Side-chain changes in a minibinder against a large polyvalent protein associated domain

The target was a bacterial large polyvalent protein associated domain-containing protein.

Target sequence: MAYVSKERKAAVVPNIKKVLKKYGVKGTVKVEHHATLCVTLRKIPVGLFPENQTREESHRDVNVYHIDTHYQDRARDFLSELLDAMKGEEWYDRSDAQYDHFDTAWYNSIRIGEWNKAPELV

Starting binder sequence: NRRREILEDIFLSLTKIHVKADVIFKYLIKNGGGLDKEELKKMRYDVSSAIMDAKSFVRKELA

The predicted pose of the binder on its target:
């Protein structure tokens, strides 16, 4: 069963903050439902993302399985590095579809702003 | 409140479905000899996008 403890969150927060600082982004790290590590991007440099991806609600939830499809250039690099930092060294997926076995360490979520609150562009 | 708890449970269920779907499609792409890999990649993306749409609706109601 997917689970992210306070200790696992604390273990990945430093590297998450490093990636955010590298790209000039401000954000928060929270755990939702004991199972999802969530990074919310609150302040984003102008030009890091295409404007529609920071303004339109339908484009502000990151599909972490298709970052390369939705994002290019520096945005893609940033999100890929951020996701890697969120996973750290202890994240795993031991799922085996052939045997109907699903074993994911925890879920990862990246949001551009909050619901009803676009990120601040700086 | 009870409505918010139900919506959060649905959102978590959609997250679990998203992971399972991604795992299944990756398996088929790697090991489904005779299947059209490009169609499978398209289906993987289309299913993932539909799940993201559903998650977005739930999050809108949670606001």
């Amino acid at each position: 069963m997917a689970y992210v403890s306070k200790e696992r969150k604390a273990a990945v927060v430093p590297n998450i903050k490093k990636v955010l600082k590298k790209y000039g982004v401000k954000g928060t790290v929270k755990v939702e439902h004991h199972a999802t590590l969530c990074v919310t991007l609150r302040k984003i440099p102008v030009g890091l993302f295409p404007e529609n991806q920071t303004r339109e609600e339908s484009h502000r939830d990151v599909n972490v399985y298709h970052i390369d499809t939705h994002y290019q250039d520096r945005a893609r690099d940033f999100l890929s590095e951020l996701l890697d930092a969120m996973k750290g060294e202890e994240w795993y997926d031991r799922s085996d579809a052939q045997y109907d076995h699903f074993d994911t360490a925890w879920y990862n979520s990246i949001r551009i702003g909050e619901w009803n609150k676009a990120p601040e562009l700086v | 409140n009870r409505r918010r708890e139900i919506l959060e449970d649905i959102f978590l269920s959609l997250t679990k479905i998203h992971v399972k779907a991604d795992v299944i499609f990756k398996y088929l792409i790697k090991n489904g000899g005779g299947l059209d890999k490009e169609e499978l990649k398209k289906m993987r993306y289309d299913v993932s996008s539909a799940i993201m749409d559903a998650k977005s609706f739930v999050r809108k109601e949670l606001a």

All structures and effects on binding described here were computed, not measured.

Round 1. Per the model, threonine in place of the binder's Tyr27, with glutamate in place of Arg59, probably impaired recognition severely. Tyr27 had rested on the target's Ala97 and Gln98, while Arg59 had formed a salt bridge with target Asp61, close to the like-charged Arg111. The variant could not be placed reliably. Losing the ring or setting an acid beside Asp61 could each have been responsible, and the starting design remained the baseline.

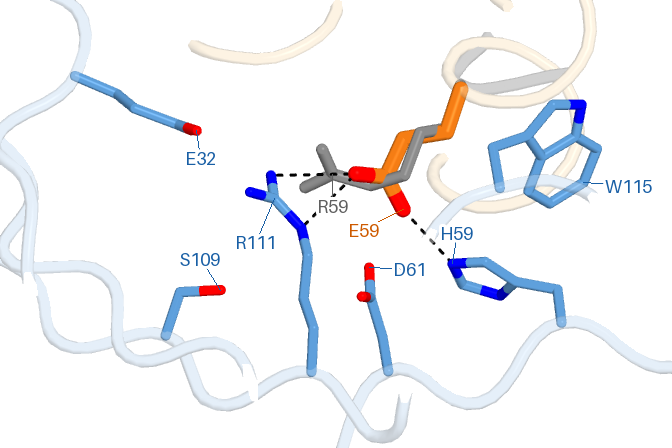
Glutamate (orange) in place of binder Arg59 (gray), with target residues including Asp61, Arg111 and Trp115 in blue. These views use one predicted model apiece and draw its polar contacts as dashes; only those that persist from model to model count as bonds in the text.

Round 2. With threonine in place of Tyr45, predicted affinity fell sharply. From the binder's second helix, the tyrosine had lain against the target's His66, Thr69 and His70 and hydrogen-bonded to His70. Threonine only grazed His66, and the binder's Lys60 and Ala63 lost touch with target Trp115. A short, beta-branched side chain was probably unable to cover this patch.

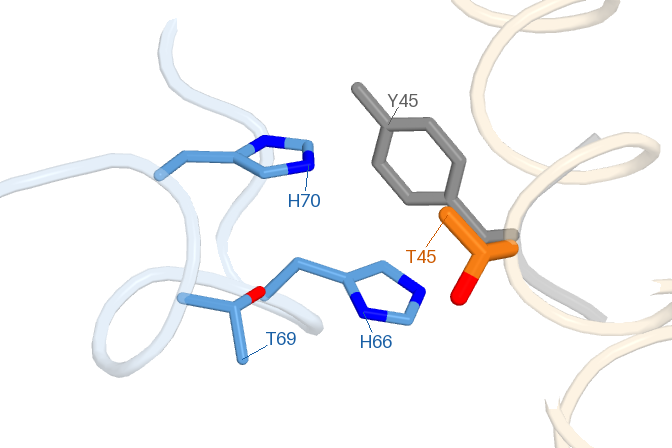
Threonine in place of binder Tyr45, with target His66, Thr69 and His70.

Round 3. The modelled effect of arginine in place of Lys16 was to leave target engagement comparable to the baseline. Both long, positive side chains reached from the first helix to the target's Tyr107, so the exchange apparently offered nothing new. Binder Lys60 lost its contact with target Trp115 at no evident cost. The change was not kept.

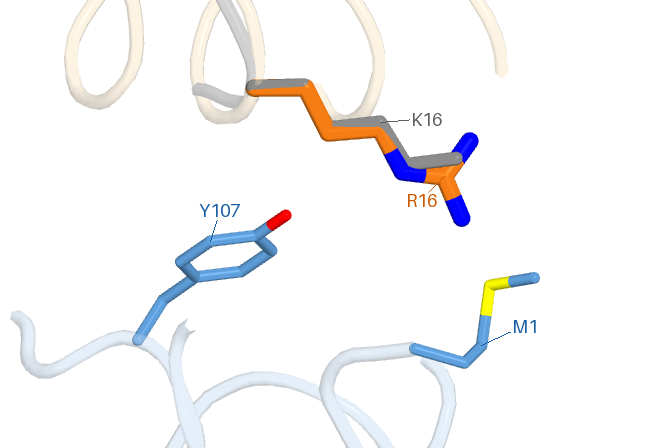
Arginine in place of binder Lys16, with target Met1 and Tyr107.

Round 4. Computed binding strength for the variant with leucine in place of Lys20 and lysine in place of Asp22 seemed far lower than for the baseline. These first-helix residues had touched the target's Phe102 and Tyr65, respectively. No dependable bound arrangement emerged, so the contacts could not show whether removing one charge or reversing the other did the damage.

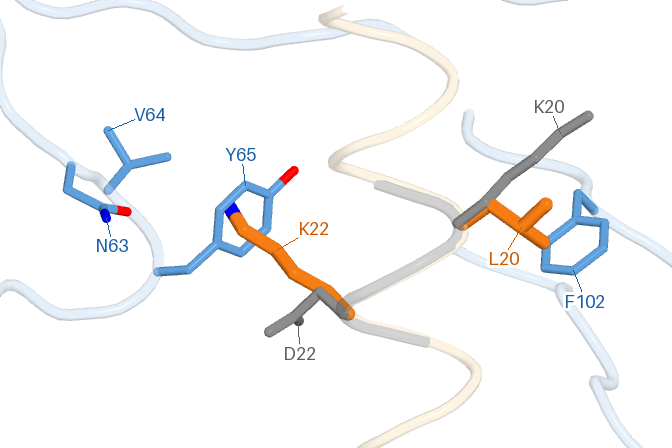
Leucine in place of binder Lys20 and lysine in place of Asp22, overlaid on the baseline pose, with target Tyr65 and Phe102.

Round 5. Next came leucine in place of Ile24 and phenylalanine in place of Arg44, which were predicted to hurt binding badly. Ile24 had met the target's Phe102, and Arg44 had lain along target His66. The model found no convincing complex for the variant. Altered branching against Phe102, or a rigid ring replacing a flexible, charged chain, might have spoiled the fit.

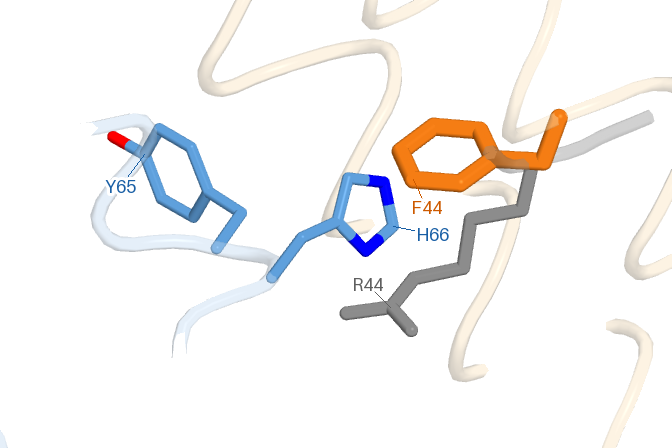
Phenylalanine in place of binder Arg44, with target Tyr65 and His66.

Round 6. Per the model, leucine in place of Tyr45 probably left recognition intact. Leucine still covered the target's His66 and Thr69, although it gave up both the packing and the hydrogen bond with His70. Set beside the threonine result, this suggested that the position needed enough hydrophobic reach more than it needed a hydroxyl. The baseline kept its tyrosine.

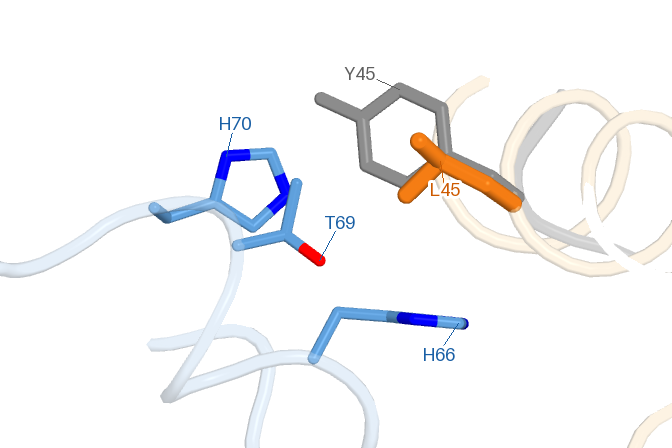
Leucine in place of binder Tyr45, with target His66, Thr69 and His70.

Round 7. With alanine in place of His18 and tyrosine in place of Lys60, expected affinity dropped steeply. His18 had leaned on the target's Tyr65 and Lys60 on its Trp115, but the variant's position on the target was uncertain. Alanine may have left Tyr65 uncovered, or tyrosine may have fitted poorly beside Trp115. Neither change was tested alone.

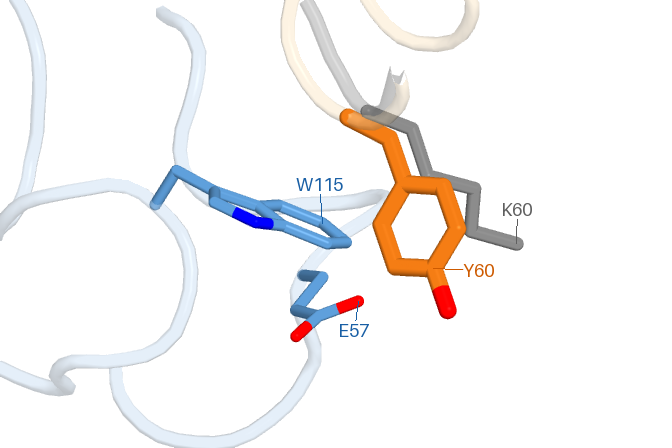
Tyrosine in place of binder Lys60, overlaid on the baseline pose, with target Glu57 and Trp115.

Round 8. The effect of aspartate in place of Val23, with leucine in place of Tyr45, was a large reduction in modelled engagement. Val23 had nestled against the target's Ser95 and Phe102, and the variant gave no trustworthy complex. Since Leu45 alone had been tolerated, aspartate was the likely cause, plausibly because burying a carboxylate against an aromatic ring strips away its water with little compensation.

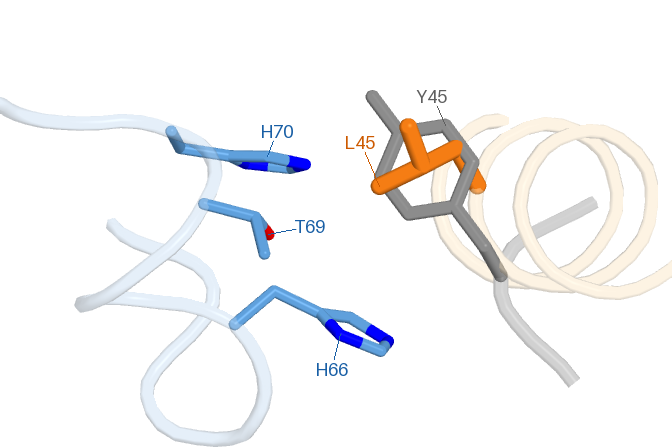
Leucine in place of binder Tyr45, beside target His66, Thr69 and His70.

Round 9. Predicted binding strength with proline in place of Glu8 and leucine in place of Tyr45 seemed lower than for the baseline. Leucine made the same contacts as in round 6, which pointed to proline. It still touched the target's His33 but lacked glutamate's hydrogen bond to that residue. Having no backbone amide hydrogen, it may also have unsettled the first helix.

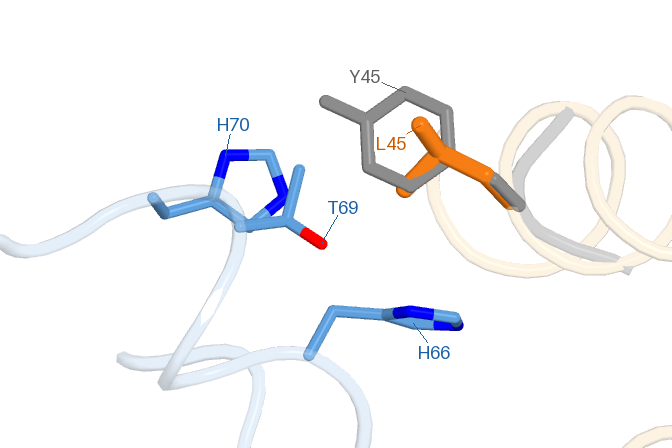
Leucine in place of binder Tyr45, shown with target His66, Thr69 and His70.

Round 10. This round brought leucine in place of Tyr27 and phenylalanine in place of Arg44. Together they hurt predicted binding greatly. The original residues had contacted the target's Ala97 and Gln98, and its His66, respectively; the new contacts could not be assigned reliably. Both positions had now figured in two large losses, but always alongside another change, so their separate roles stayed unresolved.

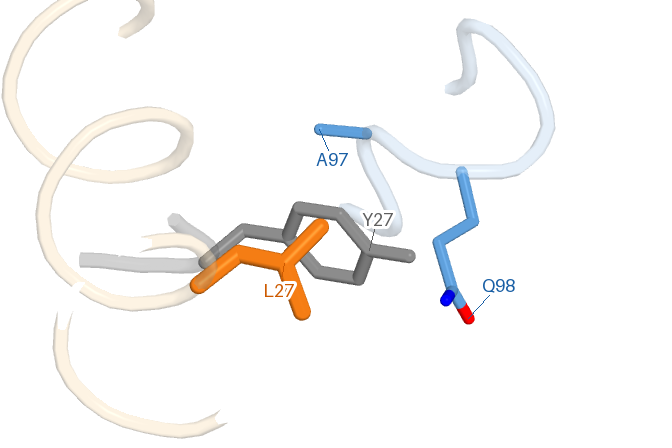
Leucine in place of binder Tyr27, with target Ala97 and Gln98.

Round 11. Per the model, methionine in place of Thr15, with aspartate in place of Ser49, probably enhanced recognition. Methionine lay against the target's Tyr107 as threonine had, while aspartate, like serine, only brushed target Asn63. Elsewhere, binder Ser56 reached target Trp115, and binder Arg59 gained a hydrogen bond to target Ser109. Methionine suits helices and can mould itself to aromatic rings, but the credit could not be divided. Both changes entered the baseline.

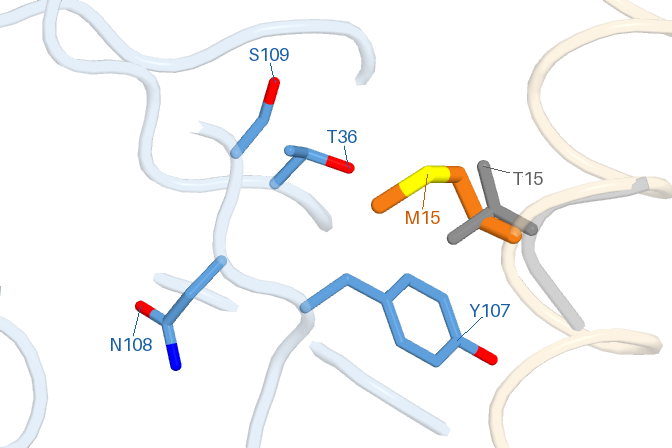
Methionine in place of binder Thr15, with target Thr36, Tyr107, Asn108 and Ser109.

Round 12. With tyrosine in place of Val23, computed affinity went down sharply. Tyrosine hydrogen-bonded to the backbone of the target's Ser95 and touched Asp96 and Ala97, but lost valine's contact with Phe102. The bond from binder Tyr45 to target His70 also disappeared. Together with round 8, this implied a site suited to a compact, nonpolar residue, where new contacts did not repay a poorer fit.

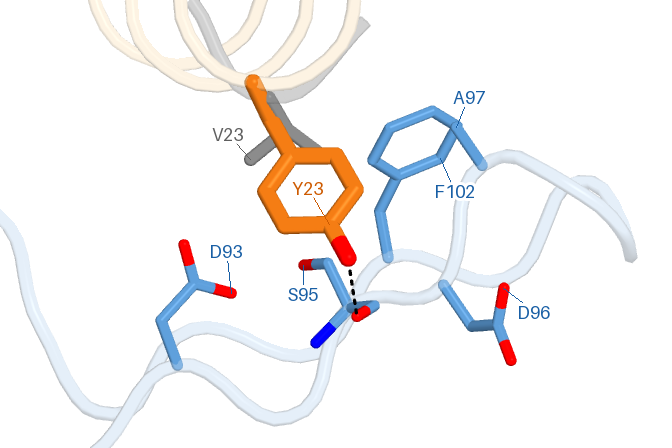
Tyrosine in place of binder Val23, with target Ser95, Asp96, Ala97 and Phe102.

Round 13. The predicted effect of phenylalanine in place of both Leu12 and Tyr45 was reduced engagement. Phe12 kept leucine's contact with the target's Tyr107 and added His33 and Ala35, while binder Glu8 lost touch with His33. Phe45 preserved tyrosine's packing without its hydrogen bond to target His70. That bond had seemed dispensable in round 6, so crowding at position 12 was a plausible but unproven explanation.

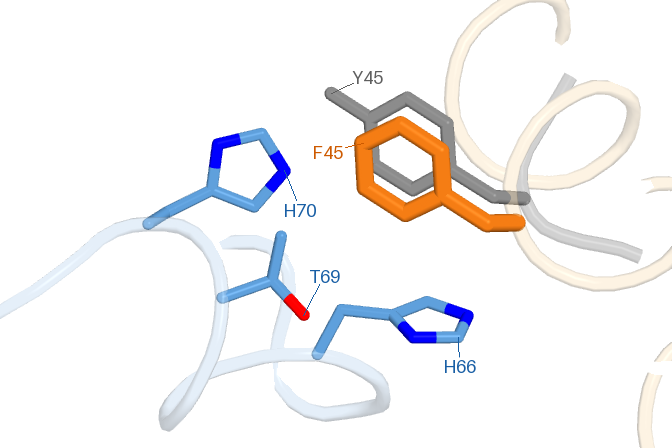
Phenylalanine in place of binder Tyr45, with target His66, Thr69 and His70.

Round 14. Modelled binding strength with arginine in place of Glu8 seemed lower than for the baseline. Both residues rested on the target's His33, and the only contact lost was the distant one between binder Ser56 and target Trp115, so the contacts explained little. With the proline result, this hinted that an acidic side chain suited the neighbourhood of His33.

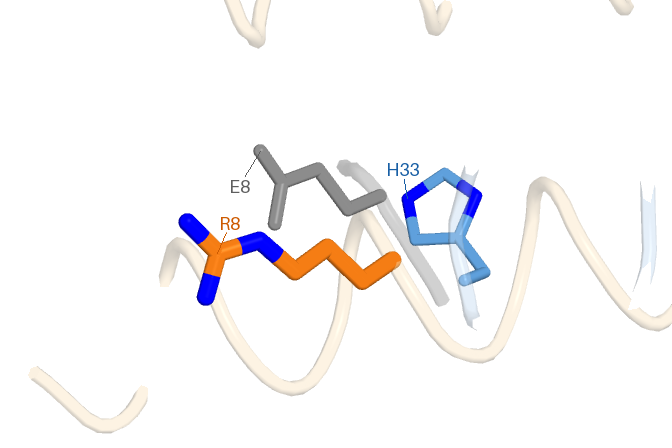
Arginine in place of binder Glu8, with target His33.

Round 15. Then came leucine in place of Tyr45 and tryptophan in place of Arg59, a pair predicted to help binding. Tryptophan gave up the salt bridge to the target's Asp61 and the hydrogen bond to Ser109, but spread across Asp61, Arg111, Glu114 and Trp115 and removed a positive charge from beside Arg111. Leucine released target His70, and binder Asp49 now hydrogen-bonded to both that histidine and target Asn63. Broader packing, relieved repulsion and the new bonds may all have contributed. Both changes were carried forward.

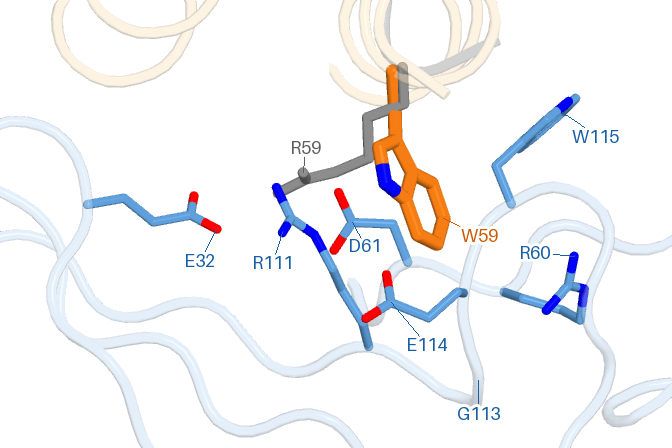
Tryptophan in place of binder Arg59, with target Asp61, Arg111, Glu114 and Trp115.

Round 16. Per the model, serine in place of Asp49, with arginine in place of Trp59, probably impaired recognition. Serine lost the hydrogen bonds to the target's Asn63 and His70. Arginine recovered its salt bridge with target Asp61 but again brought its charge close to Arg111. The salt bridge apparently did not offset the combined losses, and the baseline retained Asp49 and Trp59.

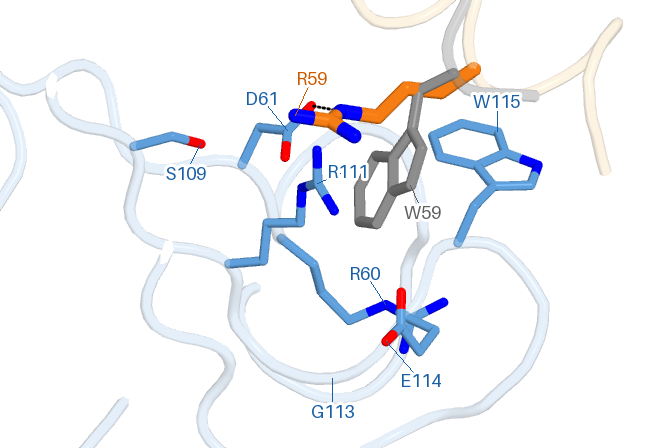
Arginine in place of binder Trp59, with target Asp61, Arg111, Glu114 and Trp115.

Round 17. With histidine in place of Val19, predicted affinity went up. Histidine preserved valine's contacts with the target's Thr104 and Tyr107 and added hydrogen bonds to Asp93 and Ser95 in a target loop. Binder Leu12 also gained contact with target His33, and binder Val23 with target Ala97. The imidazole probably suited this partly polar site because its ring could pack while its nitrogens found partners. The change was kept.

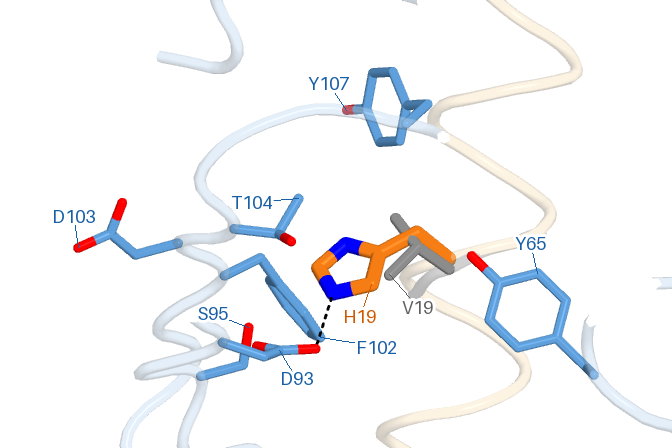
Histidine in place of binder Val19, with target Asp93, Ser95, Thr104 and Tyr107.

The best design overall carried Met15, His19, Leu45, Asp49 and Trp59. It was predicted to bind far better than the starting design, and its interface was modelled with confidence.

Final binder sequence: NRRREILEDIFLSLMKIHHKADVIFKYLIKNGGGLDKEELKKMRLDVSDAIMDAKSFVWKELA

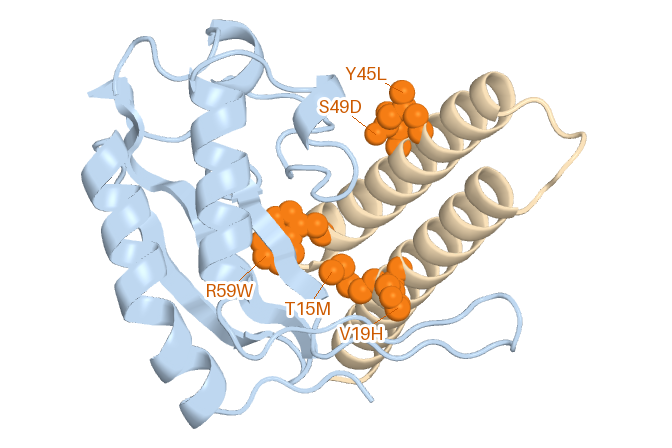
The whole final complex, with the target pale blue, the binder pale orange and the side chains that differ from the start as orange spheres.

Along the binder's first helix, the predictions favored close packing on the target's aromatic residues, supplemented by well-placed hydrogen bonds. The clearest gain came from histidine at position 19, which reached target Asp93 and Ser95 without leaving Tyr107. Position 23 did best with a small hydrophobic residue against target Phe102, and position 8 with glutamate beside target His33. Against target Tyr107, position 16 accepted lysine or arginine, and methionine at 15 was favored jointly with Asp49.

Along the second helix, they favored leucine or tyrosine at position 45 to cover target His66 and Thr69, aspartate at 49 to bridge target Asn63 and His70, and tryptophan at 59 against target Arg111 and Trp115, the last two on the evidence of paired changes. Binder Ser48 and Met52 also engaged target Asn63 but were never varied.

The predictions argued against an acid or a bulky ring at binder position 23, a short side chain such as threonine at 45, and proline or arginine at 8. They also favored leaving the binder's His18, Lys20, Asp22, Ile24, Tyr27, Arg44 and Lys60 in place, since every pair of changes involving them fared much worse, although none was shown to be essential on its own.